Substitutions in a minibinder against an HTH tetR-type domain-containing protein

The target was an HTH tetR-type domain-containing protein from Actinomycetes.

Target sequence: MSPRSGLTTERVVRGAAQLADEIGFDKLTLSAVARRFGVKDPSLYVHVRNLHDLRVRVALLASGELNERIGSAVAGRSGRDALIAFADAYRSYVLDHPERYAATQIRMDPAEVGDEPALLRSIELTTAVLRGYHLDDIAALDAARLLRSTFHGFATLEASGGFAHSRPAADSWPHIVEALHRTLSTWPSRD

Starting binder: MKLFKYLEGLTSEEKVIFRAAIYLMPSAPDINLYDDEFDEATQKFLERLAKKVIERRKERRRRR

This is the structural model for those sequences.
Amino acid sequence: MSPRSGLTTERVVRGAAQLADEIGFDKLTLSAVARRFGVKDPSLYVHVRNLHDLRVRVALLASGELNERIGSAVAGRSGRDALIAFADAYRSYVLDHPERYAATQIRMDPAEVGDEPALLRSIELTTAVLRGYHLDDIAALDAARLLRSTFHGFATLEASGGFAHSRPAADSWPHIVEALHRTLSTWPSRD
Amino acid sequence: MKLFKYLEGLTSEEKVIFRAAIYLMPSAPDINLYDDEFDEATQKFLERLAKKVIERRKERRRRR
């Protein structure tokens, strides 16, 4: 329940994220957010500079939520166990918030990302997953691309009903994550 | 100007993970890690992040 002190930037961004969940991130507009709060469009400009600024703020909120869910799942784990927890948390977030997750895919300049507790968190989570596989620098980059592409592709297809006429996606998922583990475990060393 | 100029306080493992993390997690800034030059905003971002990684390592060592 919100206090009676009025609209804050945090509430605007959270409300925009919720609205994105309902109508689609690509359909987010300042007018739609204003209607959700029962205010006129000019009231929102106190909080956000324009639609792009709002979209960036929603993206950062969603990325922070994703990182926190992954971090909670990965805490105290390493190697294979960390990979499974990471993968499961990533998939879970996309299934719960497919449109809010879509916001995380927009391109942002370093200046727009700002002070970066989320990326320090990302480094910590990446360490927990990749350290035990002893990958060299090129392998680690390619492994990160493999993992993200797999998580993104599977989870977004699942969320959009792409597997609706086949055996349940949940049955495939553990096998796919195990295949990733085996691939990382046997990644060729350049040395 | 290469990326490793901004990572000089990091261990070899930290440098590897730093680069991989950019690709693994969503909403990382759009940076080409193999560029010869980085604009001022990117330089500040890389330096700040590397400093935080170092500070985090020093905190862990103090607890041993």

All structures and binding outcomes here were computed, and none was measured at the bench.

1. With A20M, the binder was predicted to bind about as well as the starting design, which remained the parent sequence. In the binder's second helix, A20 lay against target A140, and methionine also reached target L141. The binder shifted, gaining some contacts and losing others, which suggested that the flexible side chain was accommodated without net benefit.

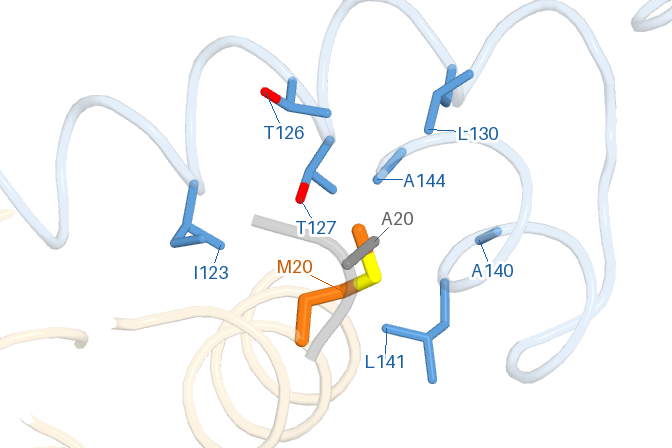
A20M, with the old side chain in gray, the new one in orange and target residues, including A140 and L141, in blue. Throughout, dashed lines are the polar contacts of just the one model drawn; the text counts only contacts that most of the models share.

2. Following R19I/D30G, predicted binding improved, and this design became the parent sequence. Binder position 19 traded a salt bridge with target D137 for hydrophobic contact with target L141. In the binder's loop, G30 lost aspartate's salt bridge to target R107 but kept the backbone hydrogen bond to target M108. Binder R48 also paired with target E116. The two original salt bridges appeared dispensable, though neither substitution could be credited alone.

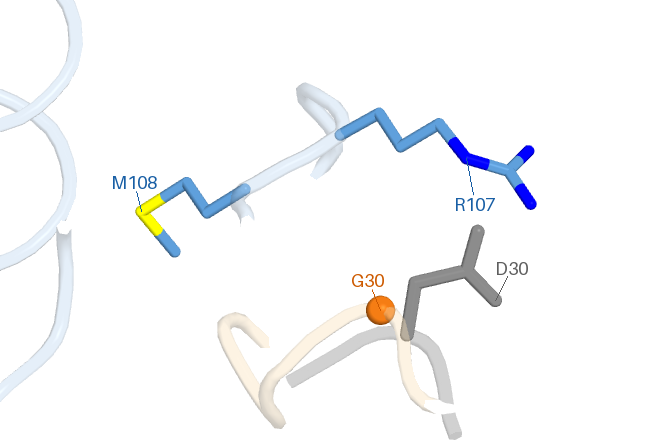
D30G beside target R107 and M108.

3. For F45Y/R56K, the prediction was little change in affinity, so the parent sequence stayed. In the binder's third helix, tyrosine kept phenylalanine's contacts with target P110 and L119 but lost those with G114 and E116. Lysine preserved the salt bridge to target E124 and added contact with L120. Keeping a ring and a positive charge probably preserved what mattered.

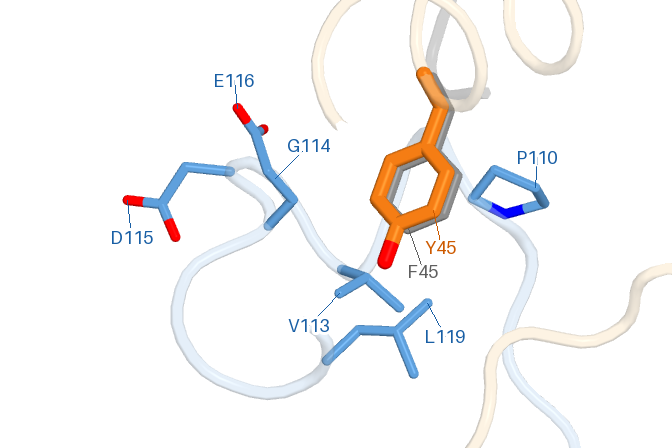
F45Y with target P110, G114, E116 and L119.

4. The I17E variant lost much of its predicted affinity and was dropped. Binder I17, in the second helix, had only grazed target I123, T126 and T127, yet with glutamate the binder could not be placed reliably. Those light contacts hardly explained so large a loss, although partly burying a charge may have been costly.

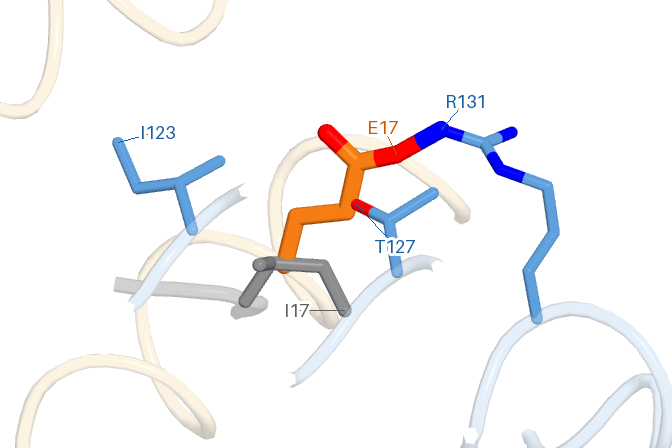
I17E near target I123, T127 and R131.

5. Given A41T/L49R, the binder was expected to bind far worse than the parent sequence. Both sites lay in its third helix, and position 41 touched target A111 either way. Binder L49 had nestled against target L119, L120 and I123, whereas arginine kept only L119 and hydrogen-bonded to the target's G114 backbone. Binder R48 also lost its salt bridge. A charge on this hydrophobic patch seemed the likelier cause, but was not tested alone.

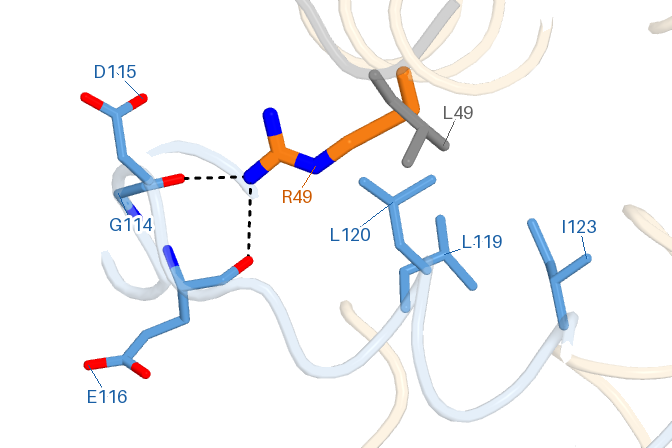
L49R with target G114, L119, L120 and I123.

6. After E13F/P26L, modelled binding was severely impaired, and no dependable arrangement of the complex emerged. Binder E13 had only brushed target R131. In the binder's loop, P26 had contacted target L66, Y90, T104 and R148, with a backbone hydrogen bond to S63. Proline's compact ring plausibly both fitted there and shaped the loop, though E13F may have shared the blame.

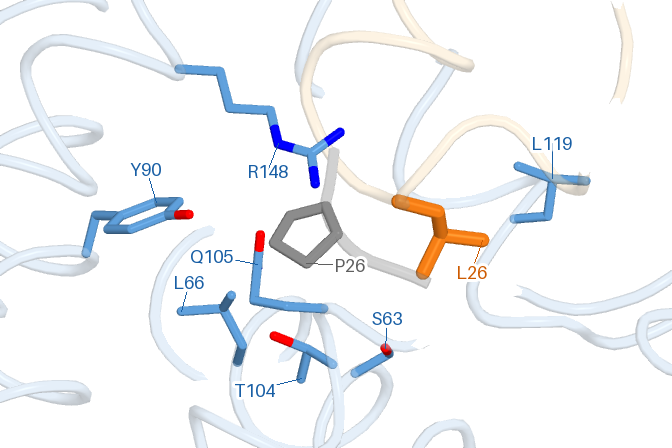
P26L among target S63, L66, Y90, T104 and R148.

7. For Y23A/A28F, the predicted outcome was a gain of affinity, and both substitutions entered the parent sequence. Binder Y23 had contacted target L141, A144 and R145 and hydrogen-bonded to R145 and R148, all of which alanine scarcely reached. Loop residue A28 of the binder had lacked a steady partner, while phenylalanine settled against target L119 and S122. The new aromatic packing may have outweighed the lost tyrosine contacts, but the two effects were not separated.

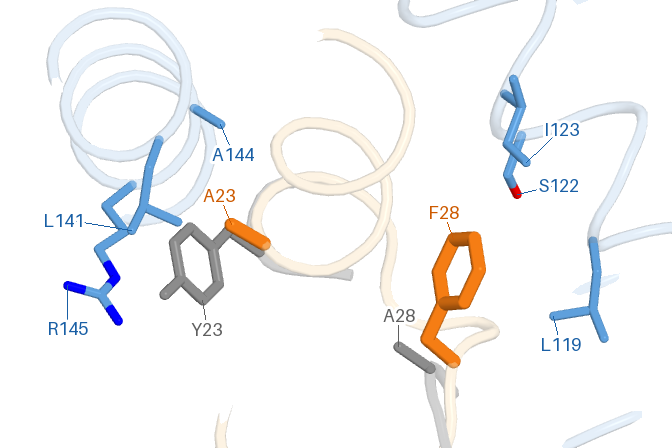
Y23A/A28F with target L119, S122, L141 and R145.

8. The V16Y/A20Y variant suffered a large loss of predicted affinity and was discarded. Binder V16 had rested on target D136 and D137, and binder A20 on target A140. With the tyrosines, the binder's placement became uncertain. Two rigid rings a helical turn apart probably crowded a face that had tolerated a flexible methionine at position 20.

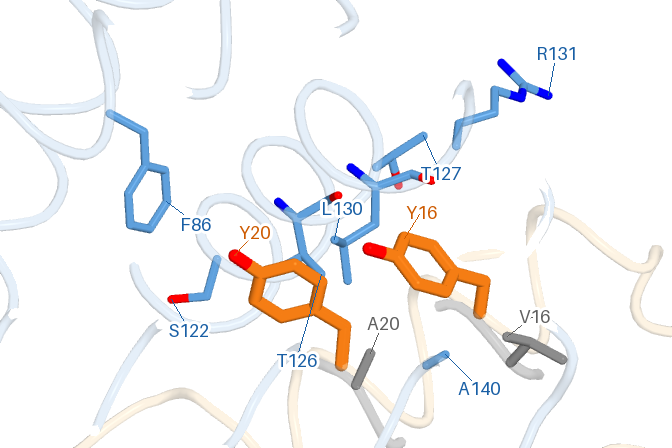
V16Y/A20Y laid onto the parent sequence's pose, with target T126, T127, L130 and A140.

9. With I19T/K52R, the binder was predicted to bind much as before, and neither substitution was kept. Binder I19 had by now come to lie against target D137, whereas threonine only skimmed target L141. Binder K52 had formed a salt bridge with target D115 and touched L120, but arginine made only faint contact with either. A new contact between binder R48 and target D115 perhaps compensated.

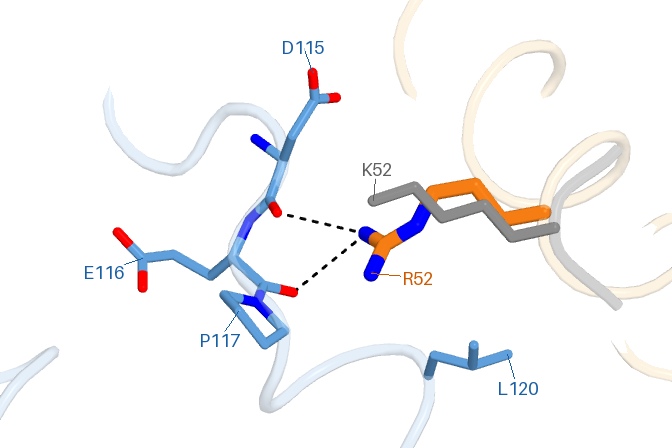
K52R near target D115 and L120.

10. Following E8D/A20V, computed binding fell far below that of the parent sequence, with no trustworthy placement of the binder. Binder E8, in a loop, had made no steady target contact, so suspicion fell on position 20, facing target A140. Valine branches next to the backbone and may have been unable to bend away as methionine could. An effect of E8D was not excluded.

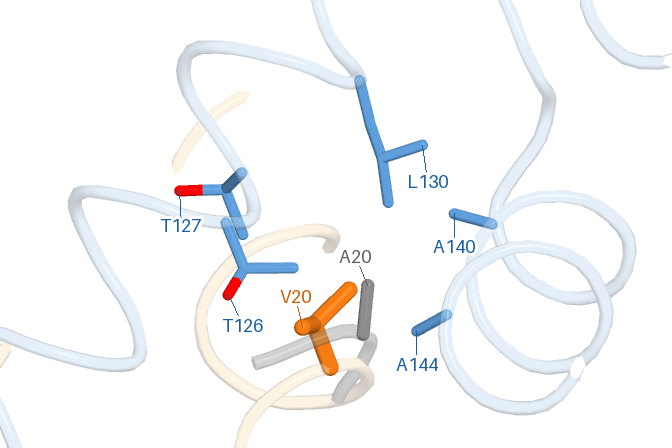
A20V with target T126, L130, A140 and A144.

11. For F18I, the prediction was a large loss of affinity, leaving the parent sequence in place. F18, in the binder's second helix, had leaned on target I123, and the isoleucine design found no well-defined binding position. That contact alone did not explain the size of the effect, but the ring may also have supported the binder's own fold.

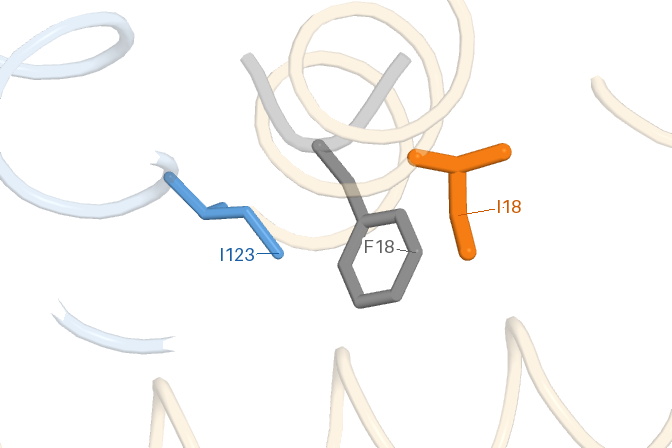
F18I beside target I123.

12. The R56H/R60H variant roughly kept its predicted affinity and was not carried forward. Both arginines, in the binder's third helix, had formed salt bridges with target E124. Binder H56 still touched target L120 and hydrogen-bonded to E124, while binder H60 had no lasting partner. A neutral polar contact apparently sufficed at this acidic site.

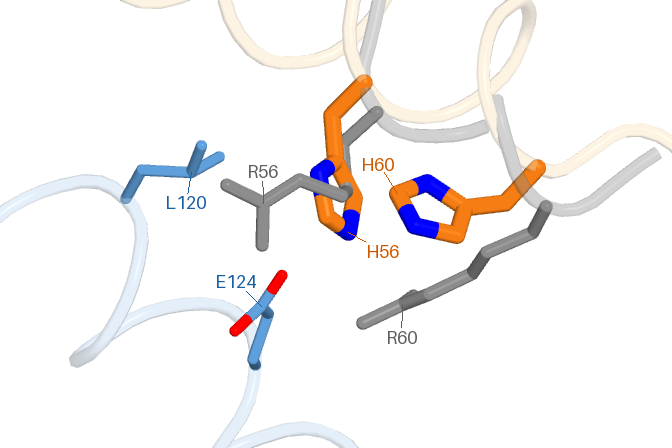
R56H/R60H with target L120 and E124.

13. Given F4Y/K52M, the binder was expected to bind much worse, and the design was dropped. Position 4, in its first helix, lost a marginal contact with target D137. Binder M52 still met target L120 but could not form the salt bridge to D115, and binder I17, F18 and A20 each lost packing. Since the K52R design had held up without a firm bridge, either losing the charge itself or disturbing the fold with Y4 could have been responsible.

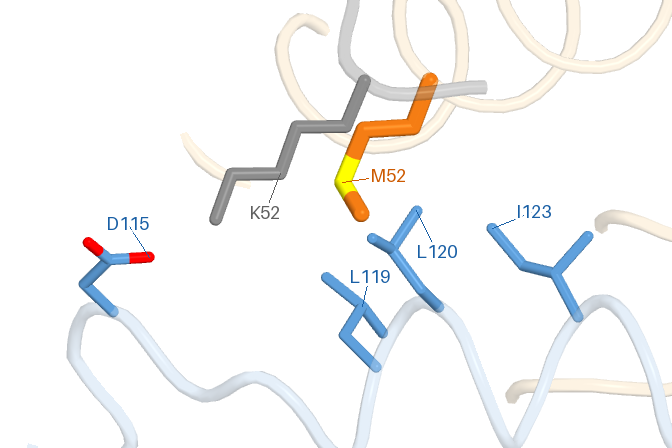
K52M near target D115, L119, L120 and I123.

14. After V16K/L24I, the complex showed sharply impaired predicted binding relative to the parent sequence. Binder K16 retained valine's contacts, reached target A140 and hydrogen-bonded to the target's L135 backbone. Binder I24 kept leucine's contacts with target F86, T126, A144 and L147 but lost R148, as did binder P26. Binder E13 also lost its salt bridge to target R131. Either the new charge or the altered branching may have unsettled the second helix.

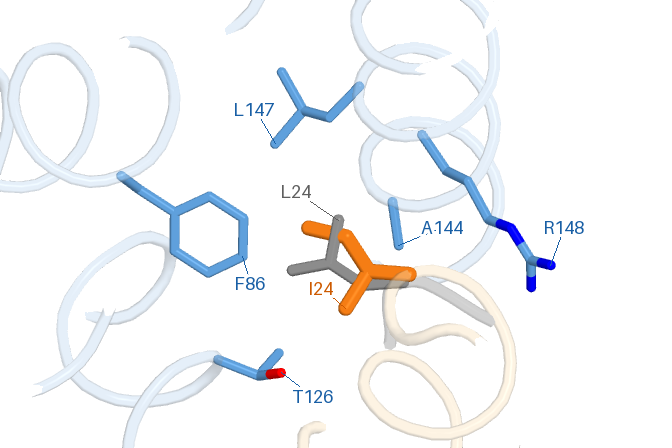
L24I among target F86, T126, A144, L147 and R148.

15. For S27G, the predicted outcome was higher affinity, and the substitution was kept. In the binder's loop, serine had hydrogen-bonded to target S122, whereas glycine made a backbone hydrogen bond to target S63. Glycine's wider range of backbone angles probably let the loop sit more comfortably between its own P26 and F28.

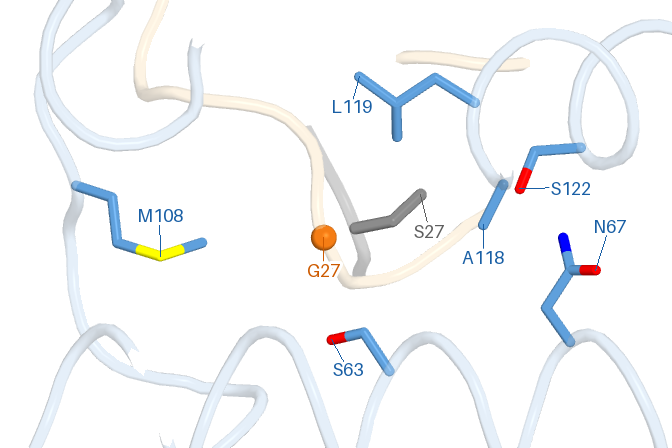
S27G with target S63, N67 and S122.

The best design overall carried R19I/Y23A/S27G/A28F/D30G. It was predicted to bind far better than the starting binder, with a confidently modelled interface.

Final binder: MKLFKYLEGLTSEEKVIFIAAIALMPGFPGINLYDDEFDEATQKFLERLAKKVIERRKERRRRR

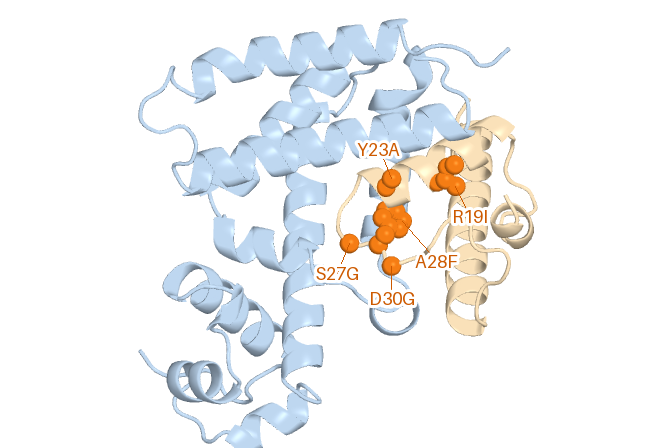
The final complex, with the target in pale blue, the binder in pale orange and side chains that differ from the start as orange spheres.

The predictions favored a mostly hydrophobic surface built from two helices and the loop between them. On the binder's second helix, that meant nonpolar I17 against target T126 and T127, aromatic F18 against target I123, small A20 against target A140, and L24 against target F86, L147 and R148. In the binder's loop, they favored proline at 26, glycines at 27 and 30 making backbone hydrogen bonds, and phenylalanine at 28 against target L119 and S122. The third helix was best served by an aromatic residue at 45, leucine at 49, probably a positive charge at 52, and a hydrogen-bond donor at 56 for target E124.

The predictions most clearly disfavored glutamate at binder position 17 and isoleucine at 18. Paired substitutions also cautioned against rigid or branched bulk at 20, tyrosine or lysine at 16, isoleucine at 24, leucine at 26, arginine at 49 and methionine at 52.